Client: My target is a DNA-binding transcriptional regulator of the MarR family, from Actinomycetes.

Target sequence: MTEPRWLDTEEMAAWNAFVEASNLVARRVEQQLREQAGLSHPQYEILVRLAAEPDGEMRMTELAQRVVTSKSGLTYQVTQLEKAGLVRRRNCDTDDRGVIAGLTDAGREKLREAAPGHVELVRANLIDVLSRDQLRVIAAGLGAVTRALRERP

Starting nanobody, numbered sequentially along the chain: QVQLVESGGGSAQPGGSLRLSCAVSGSLSGVVSVGWFRQAPGKQRELVARIGRTDGSTNYADSVKGRFTISRDNGWNTVYLQSNSLKPEDSAVYYCNVEIWRSPYSPDENYWGQGTQVTVSS

Structure prediction before any mutation:
Amino acid sequence: MTEPRWLDTEEMAAWNAFVEASNLVARRVEQQLREQAGLSHPQYEILVRLAAEPDGEMRMTELAQRVVTSKSGLTYQVTQLEKAGLVRRRNCDTDDRGVIAGLTDAGREKLREAAPGHVELVRANLIDVLSRDQLRVIAAGLGAVTRALRERP
Amino acid sequence: QVQLVESGGGSAQPGGSLRLSCAVSGSLSGVVSVGWFRQAPGKQRELVARIGRTDGSTNYADSVKGRFTISRDNGWNTVYLQSNSLKPEDSAVYYCNVEIWRSPYSPDENYWGQGTQVTVSS
């Protein structure tokens, strides 16, 4: 039987700050997306990840590996976005059973229309609260965590 | 990065036609649209026509609808503006534009060619 390595005071403070800040910011983002863009957070994540690709498209299997907030129900969310005209699916030319999800021009425009208000919210609730050094440490530290979690079998 | 070279400008009579070409080279990563803008002396640069990278959807200024057609080759190496039924008010420098957008957290990036003059006799 092994005792866990309990968190010390500094480790607990970091953990609590991460959990509380991330949840408070996420609630503000969800509210803004619904009110100003008519998008849920899972829908927003899908659109953003597709927009980040050079051609605005990705295999559904790869999208499933990359998404965080839309992991469960990915196919349902893509279907809703397709009905809204923001995403399109097609068969992969090199894989008879592969499905590719792609961002439409309307989907890109939806994100572009939302961007100014969204950026202002992100600045007011996170970016402008922090010093330059704090931002650098957050990017490095949370980036390391993200890489480690994505590499686990 | 993206380089844009316009050609096909020149002089035309009213009712004539010109075909403008924009040679696009470099990476197309993040390109959302390619388009044509124009600027007459003493006026602001204005959109003429735009074609979306993903769907090929087109958008035209009201002043050119039905007269101008934007198109591209399969590889996006060249984007064309077929300018028919030209009028003196179409006289301007025409600029090819590539719009790049990578993230909802960043502004649009716009890249411009050197411009090509179109002159329609009055």
């Amino acid at each position: 039987m092994t005792e866990p390595r309990w968190l010390d005071t500094e480790e607990m403070a970091a953990w609590n700050a991460f959990v509380e800040a991330s949840n408070l910011v996420a609630r503000r983002v969800e509210q803004q997306l619904r009110e100003q863009a008519g998008l849920s957070h899972p829908q927003y994540e899908i659109l953003v990840r597709l927009a980040a690709e050079p051609d605005g498209e990705m295999r559904m299997t790869e999208l499933a590996q990359r998404v965080v907030t839309s992991k469960s129900g990915l196919t349902y969310q893509v279907t809703q976005l397709e009905k809204a005209g923001l995403v399109r699916r097609r068969n992969c030319d090199t894989d008879d059973r592969g499905v590719i999800a792609g961002l439409t021009d309307a989907g890109r425009e939806k994100l572009r229309e939302a961007a100014p208000g969204h950026v202002e919210l992100v600045r007011a609730n996170l970016i402008d609260v922090l010093s330059r050094d704090q931002l650098r440490v957050i990017a490095a530290g949370l980036g390391a965590v993200t890489r480690a979690l994505r590499e686990r079998p | 990065q993206v380089q844009l070279v316009e050609s096909g400008g020149g002089s035309a009579q009213p009712g004539g036609s010109l075909r403008l070409s924009c040679a696009v080279s470099g990476s197309l990563s993040g390109v959302v649209s390619v388009g044509w803008f124009r600027q007459a002396p003493g006026k602001q640069r204005e959109l003429v026509a735009r074609i979306g990278r993903t769907d090929g959807s087109t958008n035209y200024a009201d002043s050119v609808k039905g007269r101008f057609t934007i198109s591209r080759d399969n590889g996006w190496n060249t984007v064309y503006l077929q300018s028919n039924s030209l009028k003196p008010e179409d006289s301007a420098v025409y600029y090819c534009n590539v719009e790049i957008w990578r993230s909802p957290y960043s502004p649009d990036e716009n890249y411009w060619g050197q411009g090509t003059q179109v002159t329609v006799s009055s």

Consultant: Every structure and binding outcome here is computed, and none is measured.

Client: How would S57R change the binder's engagement with the target?

Consultant: Predicted engagement stays about the same. With either serine or arginine at this CDR2 position, the binder has no reliable placement on the target, so there are no contacts to compare. The starting design remains our reference, the best so far.

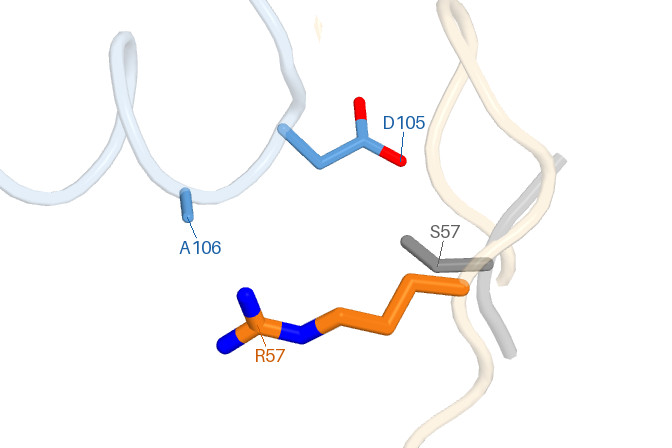
S57R near target D105 and A106, with the old side chain gray, the new one orange and target residues blue. Here and below, any dashes link polar atoms that lie close in one sampled model; the text follows the consensus of the predictions, so the two can differ.

Client: Can you help me understand the effect of S57L+S103N on recognition?

Consultant: Predicted recognition improves greatly, and this design becomes the reference. The binder now takes a definite position. Its L57 rests against target D105 and A106, at the start of a helix, and hydrogen bonds to D105 through its backbone. Binder N103, in CDR3, makes no lasting contact. Leucine may supply a useful nonpolar surface, but the swaps come together, so neither gets sole credit.

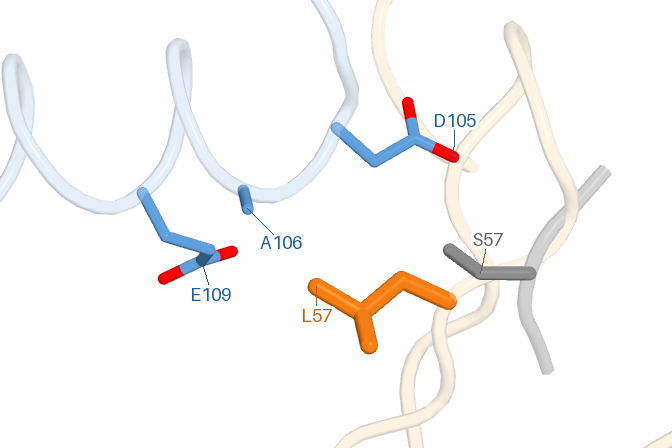
S57L with target D105, A106 and E109.

Client: What does S33T+D55E do to binding?

Consultant: Decline, and the predicted drop is large. In the reference, binder S33 in CDR1 only grazes target R112, while binder D55 in CDR2 nestles against target D105, forming backbone hydrogen bonds despite their like charges. After the swaps, the binding position is uncertain. Longer glutamate might disturb that close fit, though threonine could also contribute. We keep the reference.

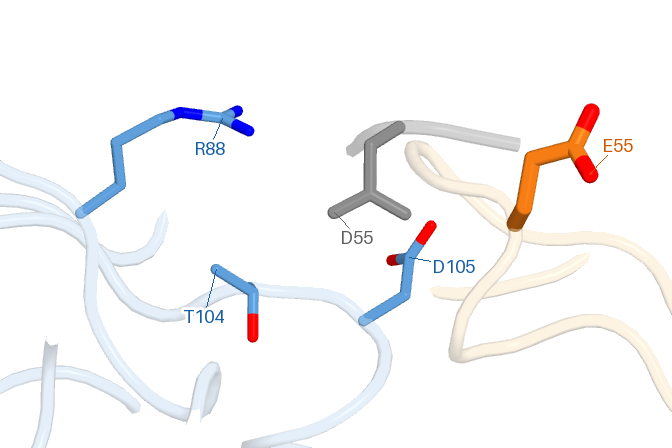
D55E, laid onto the earlier design's pose, with target R88, T104 and D105.

Client: Is D108S likely to make the binder stickier?

Consultant: Yes, it is predicted to be stickier, and the swap carries forward. Neither aspartate nor serine at this CDR3 position holds a steady contact with the target, but binder P104 newly meets target L111. The effect seems indirect, perhaps through loop shape or the removal of a negative charge.

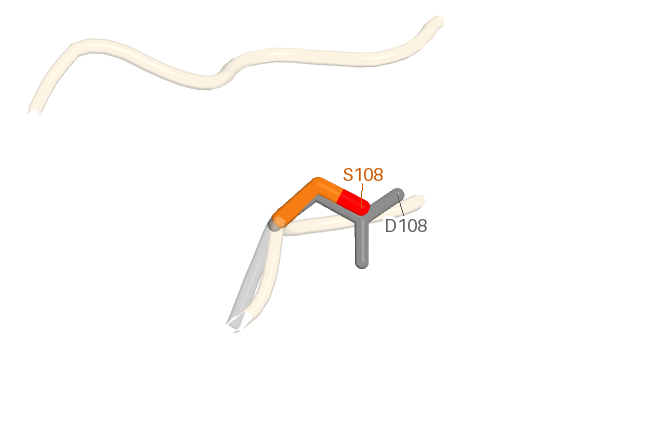
D108S, with no target residue close enough to draw.

Client: How would Y105K alter engagement?

Consultant: It weakens predicted engagement sharply, so the reference stands. Binder Y105, in CDR3, lies against target H118 and hydrogen bonds to it. With lysine, the model cannot place the binder reliably. A flexible, positive side chain is probably a poor substitute for a flat ring tipped with a hydroxyl.

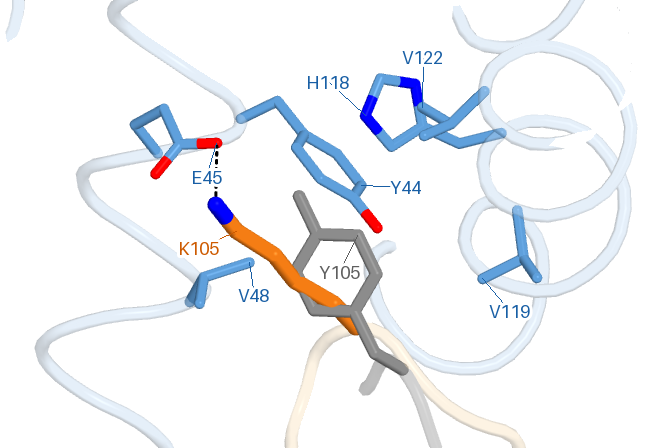
Y105K with target Y44, V48, H118, V119 and V122.

Client: What happens to recognition with L57F?

Consultant: Recognition is predicted to suffer, and we retain leucine. Phenylalanine preserves the backbone hydrogen bond to target D105, but leans on target E109 in place of A106. Binder R50 loses its salt bridge to that same E109, and binder R102 loses its hydrogen bond and close fit with target A52. The larger ring may be crowding out a useful charge pair.

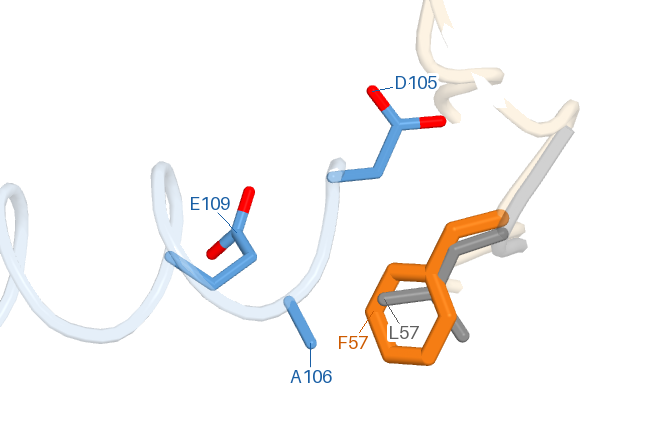
L57F with target D105, A106 and E109.

Client: Can you sum up D55Q?

Consultant: Decline, a steep one in the predictions. In the current reference, binder D55 forms a salt bridge with target R88 as well as its hydrogen bonds with target D105. Glutamine leaves the binder without a dependable position. Removing the charge might seem helpful beside another aspartate, but it forfeits the salt bridge. Both glutamine and the earlier glutamate are longer, which suggests that aspartate's compactness matters too. D55 stays.

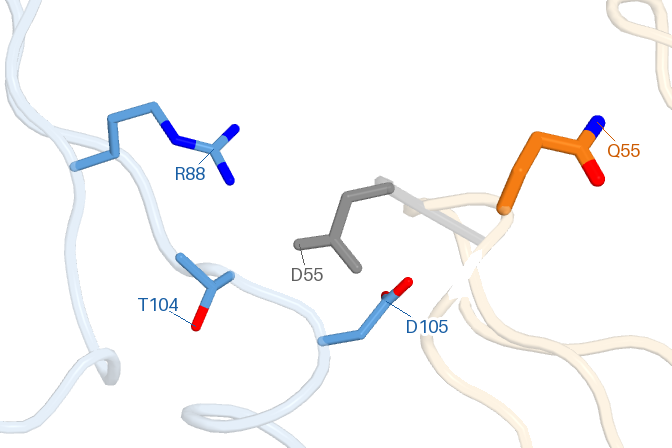
D55Q, laid onto the earlier design's pose, with target R88, T104 and D105.

Client: Would Y105W make the binder stickier?

Consultant: No, it is expected to be much less sticky, so tyrosine stays. Tryptophan still touches target H118 and reaches V119 and V122 on the same helix, but the hydrogen bond to H118 disappears. Binder R102 also loses its snug contact with target A52. Extra nonpolar contact apparently cannot replace tyrosine's particular shape and hydroxyl.

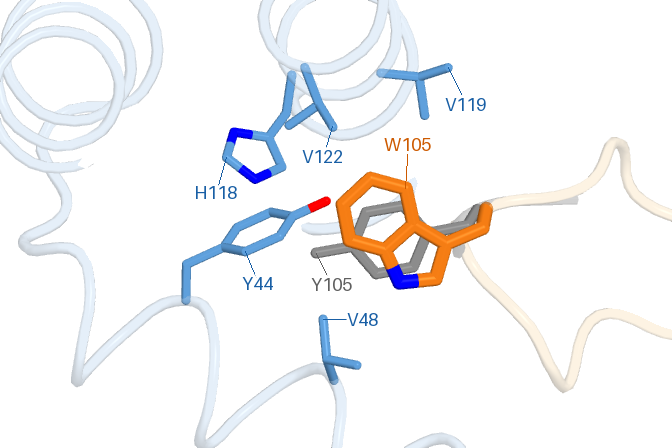
Y105W with target Y44, V48, H118, V119 and V122.

Client: How would W101D affect engagement?

Consultant: Modelled engagement becomes far weaker, and the reference is unchanged. Binder W101, in CDR3, spreads across target L111, R112 and A115, whereas aspartate only brushes target A51 and R108. Binder R102 also slips from target A52 and P54, and binder P104 from target L111. Despite the nearby arginines, this patch seems to want a broad nonpolar surface more than a negative charge.

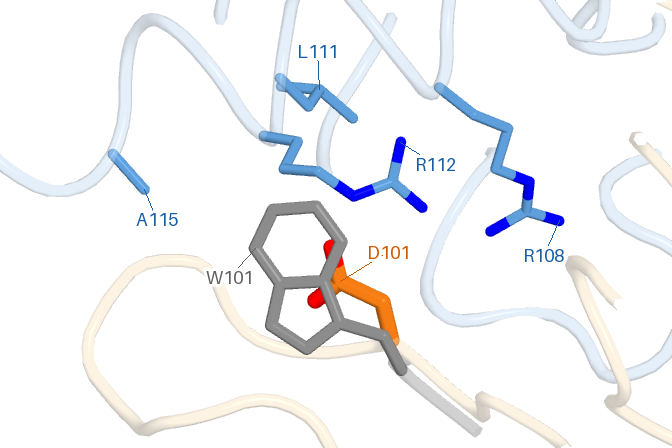
W101D with target R108, L111, R112 and A115.

Client: How well does the binder recognise the target with V32T?

Consultant: Predicted recognition improves, making this the new reference. At this CDR1 position, valine and threonine both sit against target R108. The differences lie elsewhere: binder W101 gains a backbone hydrogen bond to R108, binder R50 meets target R112, and binder N59 meets target E109. In exchange, binder R102 loses a hydrogen bond to the backbone of target A52, and binder P104 leaves target L111. A similarly sized but more polar residue may suit this charged neighbourhood, though threonine shows no hydrogen bond of its own to the target.

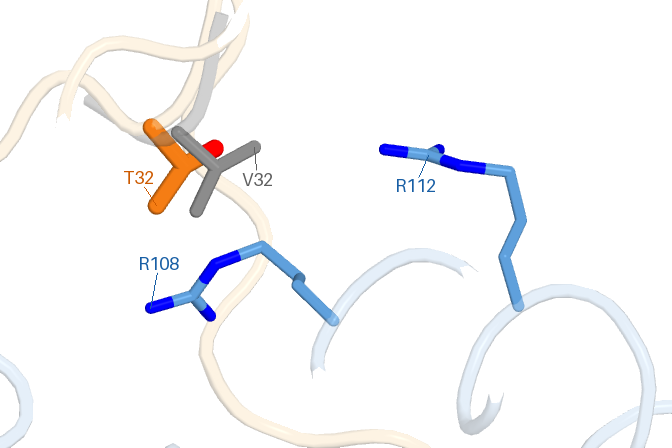
V32T with target R108 and R112.

Client: What is your verdict on W101I?

Consultant: Decline, according to the prediction. Tryptophan now covers target R108, L111, R112 and A115, while isoleucine keeps only R112 and drops the backbone hydrogen bond to R108. Binder T54 gains a hydrogen bond to R108, but binder R102 loses its backbone pairing with target A52 and its contact with target P54. Being nonpolar seems insufficient without the ring's breadth, so we keep W101.

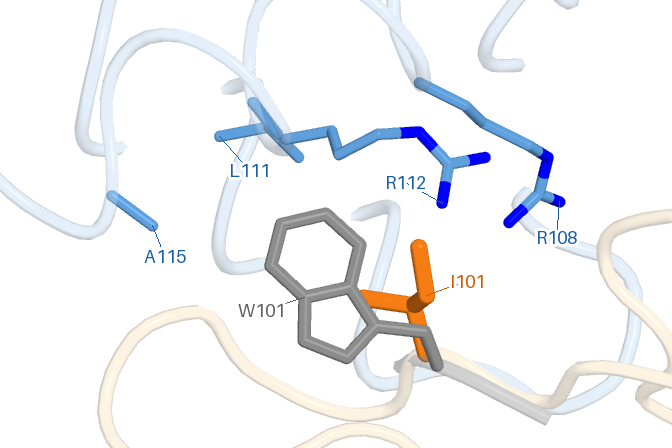
W101I with target R108, L111, R112 and A115.

Client: Is G56R+L57Y likely to give a stickier binder?

Consultant: No, the prediction is less sticky, and neither swap is kept. Both CDR2 positions retain their backbone hydrogen bonds to target D105, and the arginine adds no salt bridge. Tyrosine keeps leucine's contacts and extends to target E109, while binder R102 regains a hydrogen bond to target A52. These contacts do not explain the decline. A ring at 57 or the loss of glycine's flexibility could be responsible.

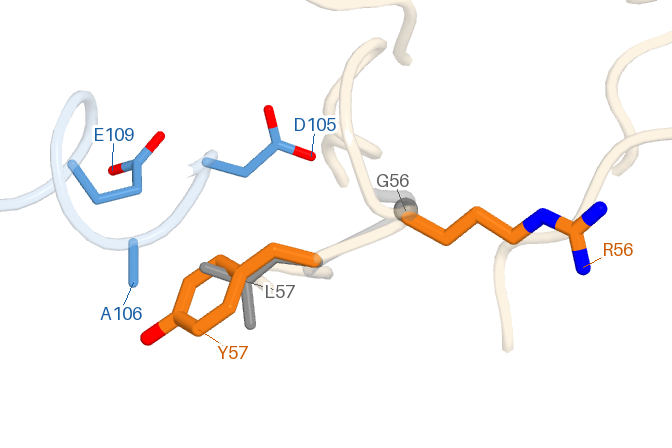
G56R+L57Y with target D105, A106 and E109.

Client: How would T54I+Y105A change engagement?

Consultant: It is predicted to weaken greatly, so the reference holds. In CDR2, isoleucine gives up threonine's side-chain hydrogen bond to target D105, keeps the backbone one, and settles against target L103, T104 and D105. Alanine loses tyrosine's hold on target H118 and merely skims V119. Binder W101 also loses its close fit against target R108, although binder P104 returns to target L111. Given the earlier swaps at 105, I suspect the missing tyrosine, but this pair cannot separate the effects.

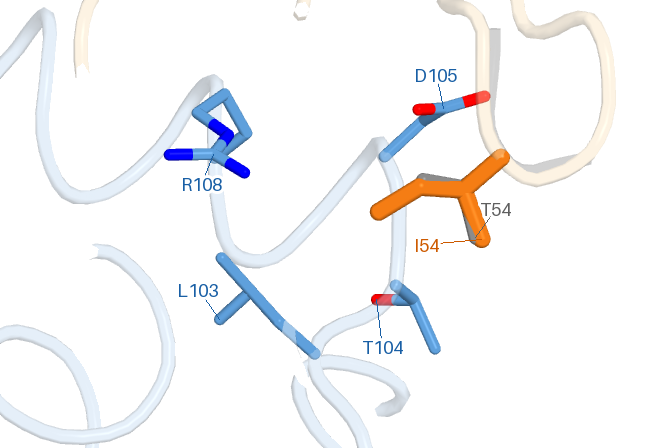
T54I with target L103, T104, D105 and R108.

Client: What does G52S+Y105F mean for recognition?

Consultant: Predicted recognition suffers badly, with no trustworthy binding position left, and we discard both swaps. In the reference, binder G52 in CDR2 lightly touches target D105, so serine might crowd that spot. Phenylalanine keeps the ring but lacks the hydroxyl to bond with target H118. Either change could be at fault, so this does not prove that the hydroxyl is essential.

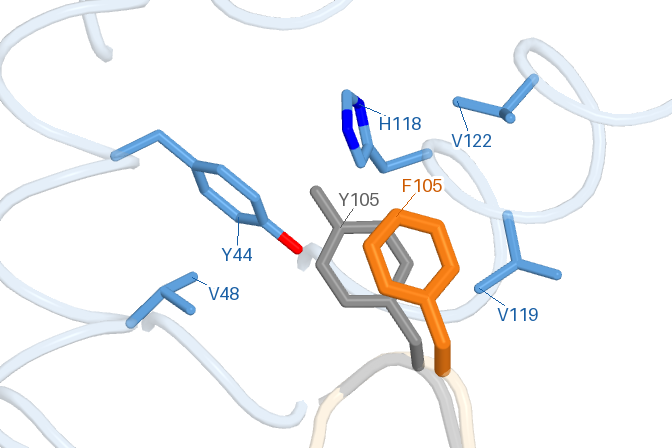
Y105F with target Y44, V48, H118, V119 and V122.

Client: What is the binding consequence of T54I+R102H?

Consultant: None, essentially, in the predictions, so the reference stays. Isoleucine again trades a hydrogen bond for contact with target L103, T104 and D105. In CDR3, histidine preserves arginine's backbone pairing with target A52 and its contact with target P54. It also fits against A52 and hydrogen bonds to the backbone of target A51. Both swaps may be tolerated, or one may offset the other. This adds to the suspicion that Y105A drives the earlier drop.

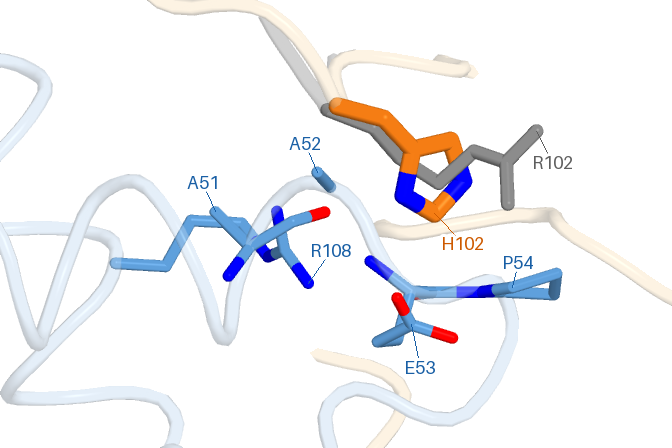
R102H with target A51, A52, E53, P54 and R108.

Client: Would R50N leave the binder stickier?

Consultant: No, it is predicted to be far less sticky, and we keep arginine. Binder R50, in CDR2, forms a salt bridge with target E109 and lies against target R112 despite their shared charge. Short, neutral asparagine holds neither, and the binder shifts. Its T32 leaves target R108, and its T54 loses its hydrogen bonds to target D105. Binder S27 instead bonds to the backbone of target P54, and binder S29 reaches target D55 and R108. The salt bridge probably helps fix the binder's orientation.

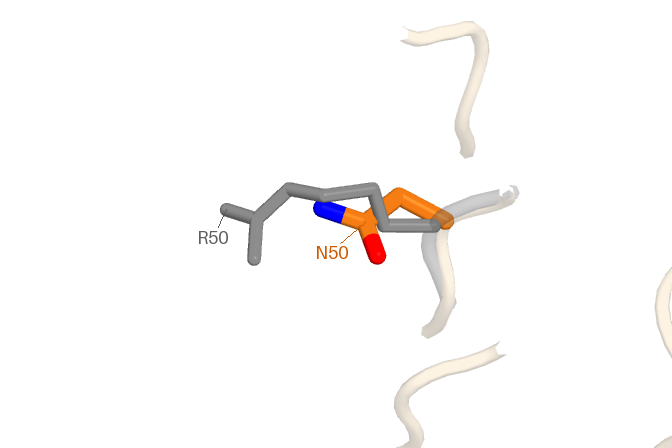
R50N, with the old binder laid onto the new pose and no target residue close enough to draw.

Client: Which design is best overall?

Consultant: The one carrying V32T+S57L+S103N+D108S. It is predicted to bind far better than the start, with a confidently modelled interface.

Its sequence is: QVQLVESGGGSAQPGGSLRLSCAVSGSLSGVTSVGWFRQAPGKQRELVARIGRTDGLTNYADSVKGRFTISRDNGWNTVYLQSNSLKPEDSAVYYCNVEIWRNPYSPSENYWGQGTQVTVSS

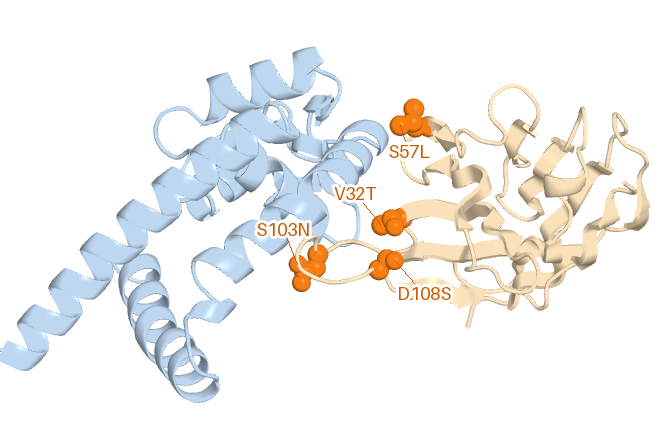
The whole final complex, with the target pale blue, the binder pale orange and side chains that differ from the start as orange spheres.

Client: So what does this target want from a binder?

Consultant: The predictions favor a binder that follows the target helix from D105 to H118. Binder residues 54 to 57 gather around target D105, largely through backbone hydrogen bonds, with compact aspartate preferred at 55 and leucine at 57. Binder R50 and E99 supply opposite charges for target E109 and R112, respectively, while small, polar T32 sits against target R108.

In CDR3, they favor a broad tryptophan at 101 across target R108, L111, R112 and A115, and tyrosine at 105 to lie against and hydrogen bond with target H118. Binder 102 pairs with target A52 through its backbone and may accept histidine, while binder P104 touches target V48. Away from direct contact, serine is favored over aspartate at binder 108.

They argue against lengthening binder 55, putting a ring at 57, shrinking 101, replacing the tyrosine at 105, or giving up the long, positive side chain at 50.